A helical minibinder against a Moumouvirus tyrosine kinase family protein

A tyrosine stood at the heart of the site, on a target helix where leucines from two helices of the starting binder converged. The target was a tyrosine kinase family protein from Moumouvirus, possibly a single domain of it, and the binder was 94 residues long. No affinity was measured: all structures and binding outcomes here were computed predictions.

Target sequence: MDPFIFESEYKIEETIYRSKNSTIYKVKNIKNNGILLVKSIKKKGKYSLTRIKRDYNIPQLIKSDKIIKATNVQLDNNKYYLFYPFLENAKSIDKIDYSNLDFEFLKKLVCDIGRAIKEIHESNIVHRDIKPHNILIHDNKIYIIDFDLSCSLDNSKYPVQEKITGTPLFIAPEIWKQQENINYIMTDIYSFGVTIYYIFNKKNYHIKNHQ

Starting binder: MRLSREERIEYARRAARRVERGDPDDRAERLELLAELAYFLHKLLAFFFLELESVDEDDPRAKRIRSKILAILAQLSRYGRLFRRLARRRRRRR

Here is the predicted structure of the unmutated complex.
Amino acid sequence: MDPFIFESEYKIEETIYRSKNSTIYKVKNIKNNGILLVKSIKKKGKYSLTRIKRDYNIPQLIKSDKIIKATNVQLDNNKYYLFYPFLENAKSIDKIDYSNLDFEFLKKLVCDIGRAIKEIHESNIVHRDIKPHNILIHDNKIYIIDFDLSCSLDNSKYPVQEKITGTPLFIAPEIWKQQENINYIMTDIYSFGVTIYYIFNKKNYHIKNHQ
Amino acid sequence: MRLSREERIEYARRAARRVERGDPDDRAERLELLAELAYFLHKLLAFFFLELESVDEDDPRAKRIRSKILAILAQLSRYGRLFRRLARRRRRRR
Repeated sequence: MDPFIFESEYKIEETIYRSKNSTIYKVKNIKNNGILLVKSIKKKGKYSLTRIKRDYNIPQLIKSDKIIKATNVQLDNNKYYLFYPFLENAKSIDKIDYSNLDFEFLKKLVCDIGRAIKEIHESNIVHRDIKPHNILIHDNKIYIIDFDLSCSLDNSKYPVQEKITGTPLFIAPEIWKQQENINYIMTDIYSFGVTIYYIFNKKNYHIKNHQ
Repeated sequence: MRLSREERIEYARRAARRVERGDPDDRAERLELLAELAYFLHKLLAFFFLELESVDEDDPRAKRIRSKILAILAQLSRYGRLFRRLARRRRRRR
């Protein structure tokens, strides 16, 4: 593993997350000691470039303080690097401890997520991969991340391109069945519903109320 | 989409009771019925939270929406238990 990226401009402090096609680093700019988050994305496969462009550009179109926006993008050796502000101690909501969280906290968490999704949709964007892993909490604020599968409803610049995509347990059945005339806003609504159930099920909150 | 949201919640509740009694007789049909209704309940859950976000905490509608949310969560938990029972059990006579 290279301890530096981008001609030794940034020292890798930590690898936060790694998948087949992307890696997320915490990095330090060695000139000014600033800390940033860098998402490194391999430029491979049929849809890789459009996914990278969407992940960088679509968040810029959304009017919401619940969307983290990249501040820079760089290309180096078949990889794209997206640069973000670093949020110290942020966690995706699949990683938080629910054991001591009451209903009012969970309601606020879910309502904040719902407001974020509404603001995305009001910007004529559909996310297409709503799930716990793509929702961060930091200082009791939530952020929706990862727009590489997102599209614009007006089809002018970011049309629906990959008809079957998203995360299996969270994608709406109409996508899996390849139905005609899919309402993509409603597919985000379905994924949100599954996410709500996930949150409340992690607490086992509802078990007592239906006995 | 002729049924109101309230009518669909009640239909889902009655459907769960039918499945618990072994109706329909076919195990695969029972699983499909639960899956279809769970799909609807997830969308409805999302809609009620979006509605809840848009009303003030002291609005009388907030209490009614919260009650519907709790009912849906209870049904989804019941459905999860029924799925696990149907998937796990080995039966010589069913």

The binder laid helix 2 across a largely helical target surface, with helix 3 alongside, and the tyrosine was the target's Y197. Below, every residue numbered above 100 is the target's and all others are the binder's. Each candidate was made from, and compared with, the best design up to that point, called the parent.

1. With A46L and R81H, the candidate was predicted to bind more weakly than the parent. A46, on helix 2, had sat against the target's I189 and F192, while R81, on helix 3, had no stable partner. Leucine may have been too bulky for a spot that alanine fitted, but no reliable binding pose emerged to test that idea.

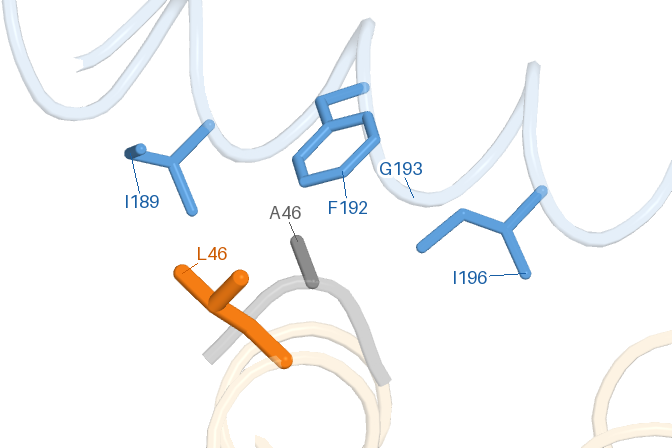
A46L beside target I189, F192, G193 and I196, with the old side chain gray, the new one orange and the target's residues blue, as in all close-ups. Only one of the repeated predictions is pictured each time, with dashes for its possible hydrogen bonds; some don't hold up in repeat predictions, and the text doesn't count them.

2. Y39H, L45V and L73S together gave much weaker predicted binding. Y39 had lain against P173 and Y190 and hydrogen-bonded to E174, while L45 touched I196 and Y197, and L73 touched Y197 and F200. The candidate could not be placed with confidence. All three replacements were smaller, so lost hydrophobic coverage was a plausible cause.

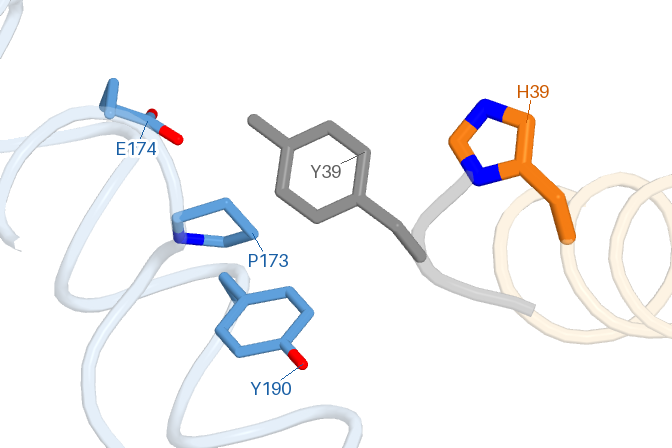
Y39H near target P173, E174 and Y190, with the candidate laid onto the parent's pose.

3. The pair E32D and Y39R was predicted to bind more weakly. E32, on helix 2, had made no lasting contact, and arginine in principle suited the acidic E174 that Y39 had reached. The pose was uncertain, however, and the parent's contacts did not explain the loss or assign it to either mutation.

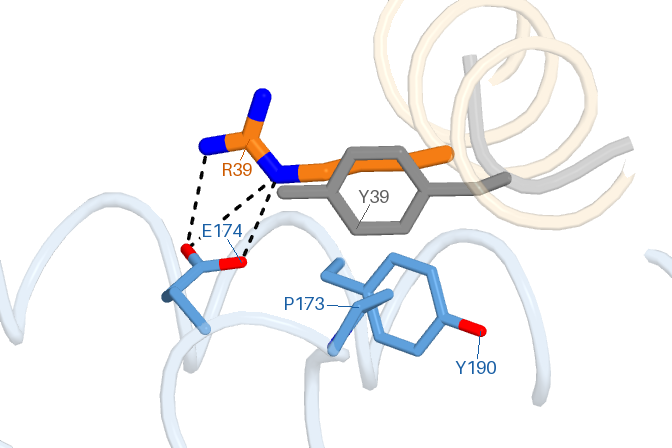
Y39R with target P173, E174 and Y190.

4. Combining F49S with R66K weakened predicted binding greatly. F49, on helix 2, had nestled among V110, I196, F200 and K107, and R66, on helix 3, had leaned on F103 and formed a salt bridge with E104. Lysine kept the charge, whereas serine gave up an entire aromatic ring. That made F49S the likelier culprit, although there was no dependable pose to confirm it.

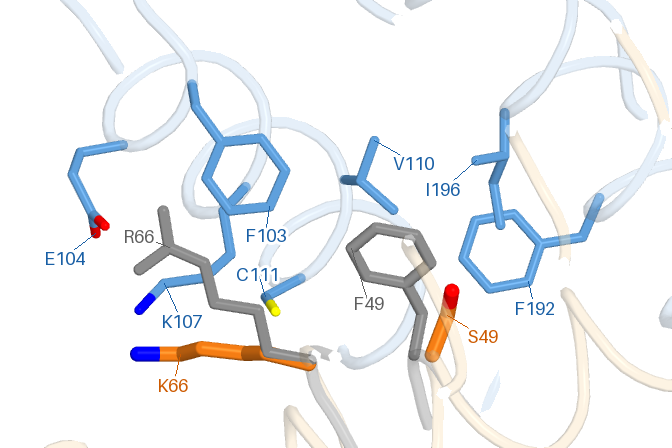
F49S and R66K, laid onto the parent's pose, near target F103, E104, K107, V110, I196 and their neighbours.

5. The candidate carrying K43N, F49Y, E53N and L76A was predicted to bind far more weakly, and its placement was unresolved. In the parent, K43 had stretched along M186 and Y190, E53 had paired with R115, and L76 had covered Y197. The mutations removed two charges, trimmed the leucine and added a hydroxyl to the ring in the greasy patch around V110. Any of these could have been costly.

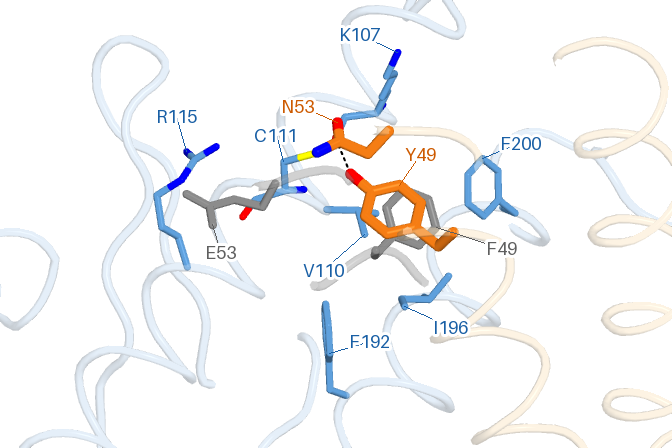
F49Y and E53N among target K107, V110, C111, R115, F192, I196 and F200.

6. R66Y, L76I and S77W, all on helix 3, led to weaker predicted binding. Tyrosine could not reproduce the salt bridge from R66 to E104, isoleucine altered the shape presented to Y197, and tryptophan brought bulk where serine had only grazed that ring. Without a trustworthy pose, these effects could not be separated.

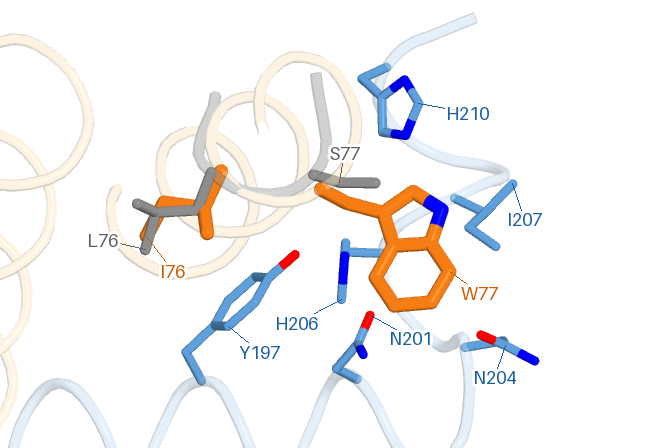
S77W and L76I, laid onto the parent's pose, near target Y197, N201, N204, H206, I207 and H210.

7. For L45A, E53L and L73I, the prediction was much weaker binding. No convincing pose was found. As in candidate 2, both leucines flanking Y197 at positions 45 and 73 had been replaced, suggesting that their length and shape mattered. Here the salt bridge from E53 to R115 was also given up, which offered a second explanation.

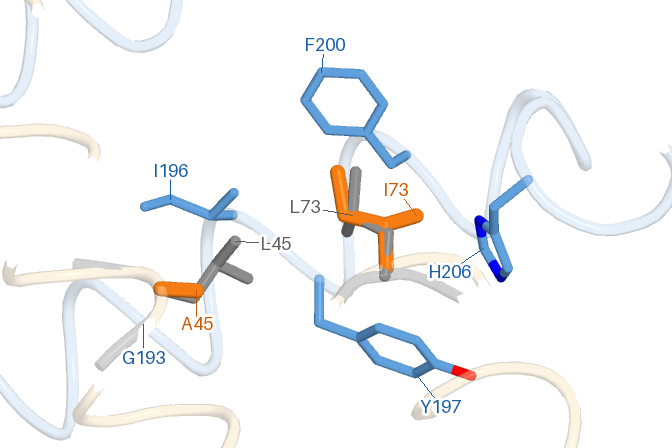
L73I and L45A, laid onto the parent's pose, near target G193, I196, Y197, F200 and H206.

8. With L50M and S77D, the binder was predicted to bind more tightly, and this candidate became the parent. L50, on helix 2, had touched G114 and F192, whereas methionine kept only F192. Aspartate at 77 brushed N201 and I207 as well as Y197. A polar group may have suited that edge of the site, but such light contacts did not clearly account for the gain.

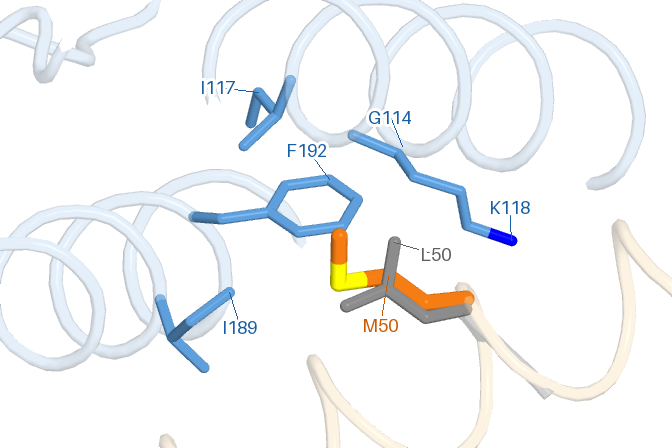
L50M beside target G114, I117, K118, I189 and F192.

9. Y39R, H42Y and M50Y, all on helix 2, were predicted to tighten binding greatly, and all were carried forward. R39 still lay on P173 and Y190 but now met E174 in a salt bridge. Y42 kept the histidine's contacts with Y190, G193 and V194 and extended to Y197. Y50 rested on G114, I189 and F192 and hydrogen-bonded to the backbone of G114. Glycine leaves room on a helix surface, which probably helped both rings settle. The credit belonged to the set, especially as Y39R had accompanied a loss in candidate 3.

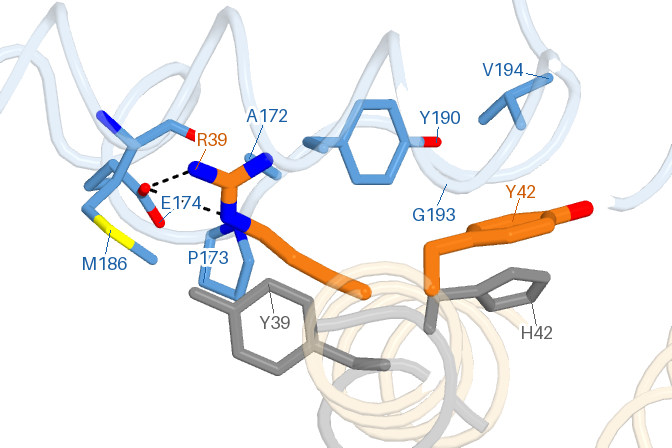
Y39R and H42Y with target A172, P173, E174, M186, Y190, G193 and V194.

10. Predicted binding became far weaker with A38L, F49L, L76V and Y79P, and the candidate had no well-defined pose. Neither A38 nor Y79 had held a steady contact, but proline could have disrupted helix 3. Smaller side chains at 49 and 76 may also have left gaps against V110, I196 and F200, and against Y197, respectively.

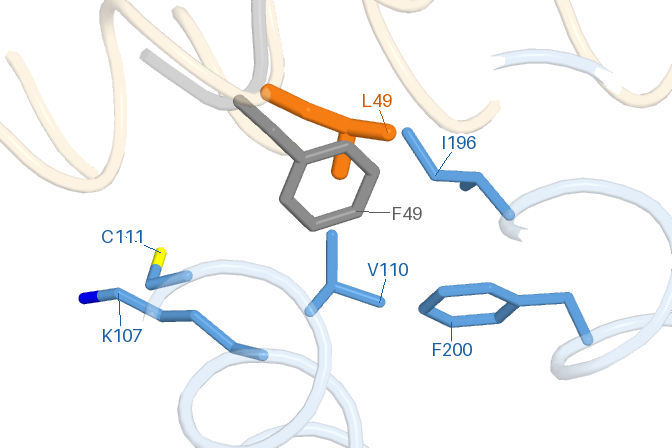
F49L, laid onto the parent's pose, near target K107, V110, C111, I196 and F200.

11. The combination of Y42R, K43R and L76V was predicted to bind much more weakly. Y42 had spanned the uncharged surface from Y190 to Y197, where an arginine would probably have been poorly compensated. K43R kept its charge but put a broader tip by M186 and Y190, and valine again shortened the side chain at 76. The pose was too doubtful to show which mattered most.

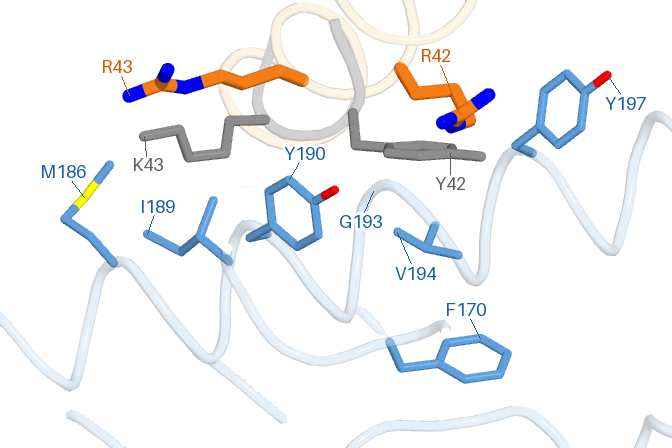
Y42R and K43R with target F170, M186, I189, Y190, G193, V194 and Y197.

12. Y11Q, E53D, R66K and L70F yielded tighter predicted binding and a new parent. Position 11, on helix 1, made no stable contact before or after. D53 preserved the contact with C111 and the salt bridge to R115, and K66 stayed on F103. The clearest change was on helix 3, where L70 had no steady partner in the parent and F70 reached F103, F200 and H210. Filling that aromatic corner was the likeliest source of the gain, though it was not tested alone.

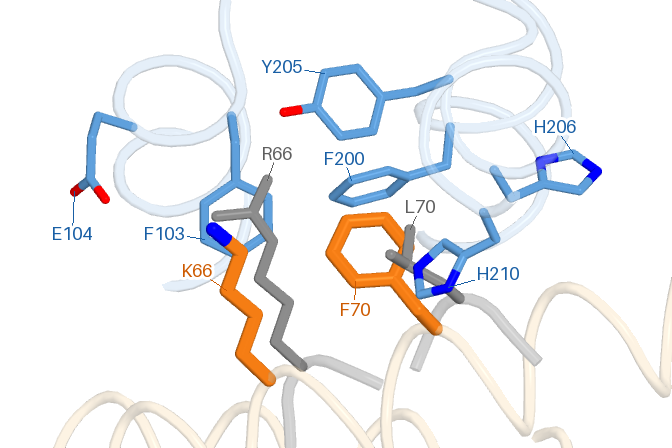
L70F and R66K near target F103, E104, F200, Y205, H206 and H210.

13. With A35D and K43T, the candidate was predicted to bind far more weakly. D35, on helix 2, gained a hydrogen bond to Y197, but threonine kept only Y190 of the M186, I189 and Y190 surface that lysine had covered. The binder shifted: Y50 picked up K118 but lost its bond to the G114 backbone, L45 left Y197, and E36 lost its salt bridge with K177. The new hydrogen bond apparently did not pay for that rearrangement.

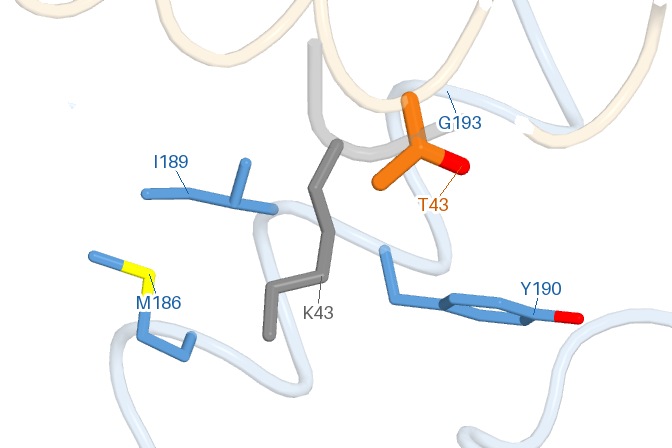
K43T beside target M186, I189, Y190 and G193.

14. E32H with D77P made predicted binding much weaker. In this parent, E32 formed a salt bridge with K177 and D77 hydrogen-bonded to Y197. Histidine found no lasting partner, and proline merely rested on Y197 while possibly straining helix 3. K43 gained a salt bridge with E174, which was not enough to rescue the candidate.

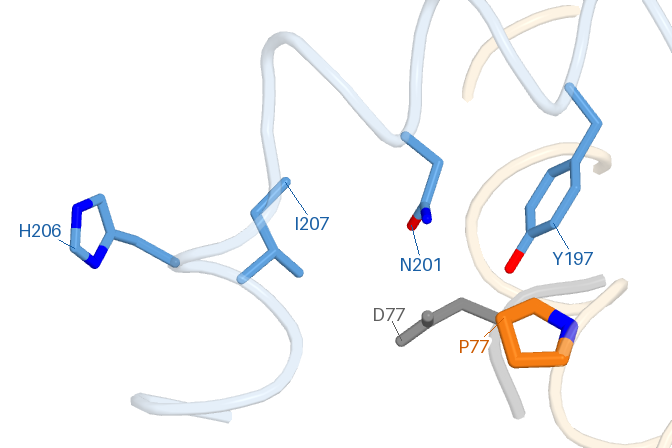
D77P near target Y197, N201, H206 and I207.

15. The helix 3 mutations K66L and L76Q were predicted to weaken binding sharply, leaving no credible pose. K66 had lain against F103, near the acidic E104, and L76 against Y197. Removing the positive charge may have hurt, as may offering the tyrosine ring a polar amide in place of leucine.

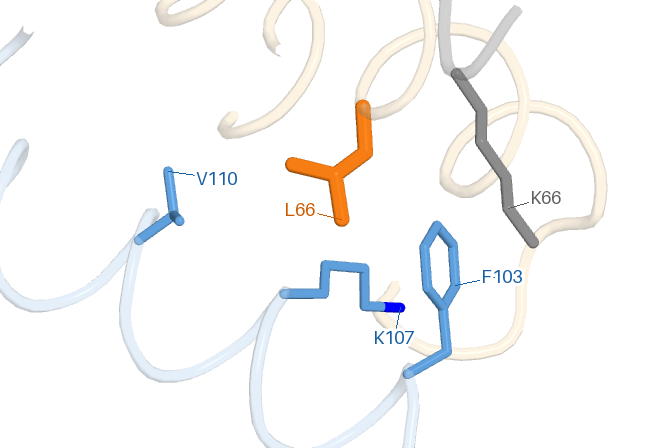
K66L with target F103, K107 and V110.

16. A candidate with E32P, R39Q, K43E and E57M was predicted to bind far more weakly. Both E32 and E36 lost their salt bridges with K177, Q39 reduced the pairing with E174 to a hydrogen bond, and E43 touched only M186. In the loop, M57 removed an acid that had sat close to E104 and lay against K107, while F49 gained K107 and L52 gained F103. The lost charge pairs and packing seemed to outweigh those additions.

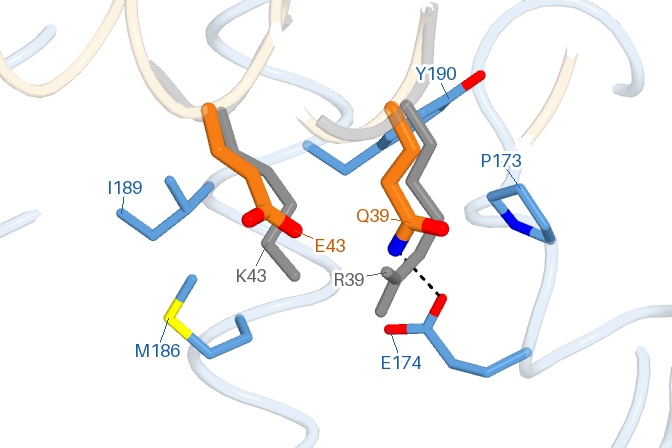
R39Q and K43E near target P173, E174, M186, I189 and Y190.

The best design overall was candidate 12, which had a confidently modelled interface and was predicted to bind far more tightly than the start. It carried Y11Q, Y39R, H42Y, L50Y, E53D, R66K, L70F and S77D.

Final binder: MRLSREERIEQARRAARRVERGDPDDRAERLELLAELARFLYKLLAFFFYELDSVDEDDPRAKRIKSKIFAILAQLDRYGRLFRRLARRRRRRR

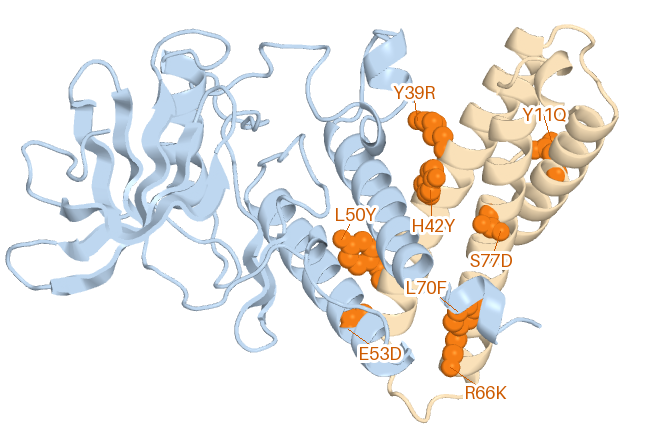
The whole final complex, with the target pale blue, the binder pale orange and side chains that differ from the start as orange spheres.

For this target, the predictions favored a hydrophobic and aromatic core bordered by matched charges, although mutations always came in groups and each positional preference was an inference. On the binder, the core comprised leucines at 45, 73 and 76 around the target's Y197, phenylalanine at 49 against V110, I196 and F200, and phenylalanine at 70 by F103, F200 and H210. Tyrosines at 42 and 50 lay over the target's G193 and G114, with a small alanine at 46 against F192 and phenylalanine at 47 on M186 and I189.

At the rim, the favored arrangement put arginine at 39 opposite E174, acids at 32 and 36 opposite K177, and an acid at 53 opposite R115. Long lysines at 43 and 66 lay along the surface, and aspartate at 77 hydrogen-bonded to Y197. The predictions argued against shrinking the core side chains or making them polar, enlarging position 46, replacing K43, breaking the rim's salt bridges and putting proline into the binding helices.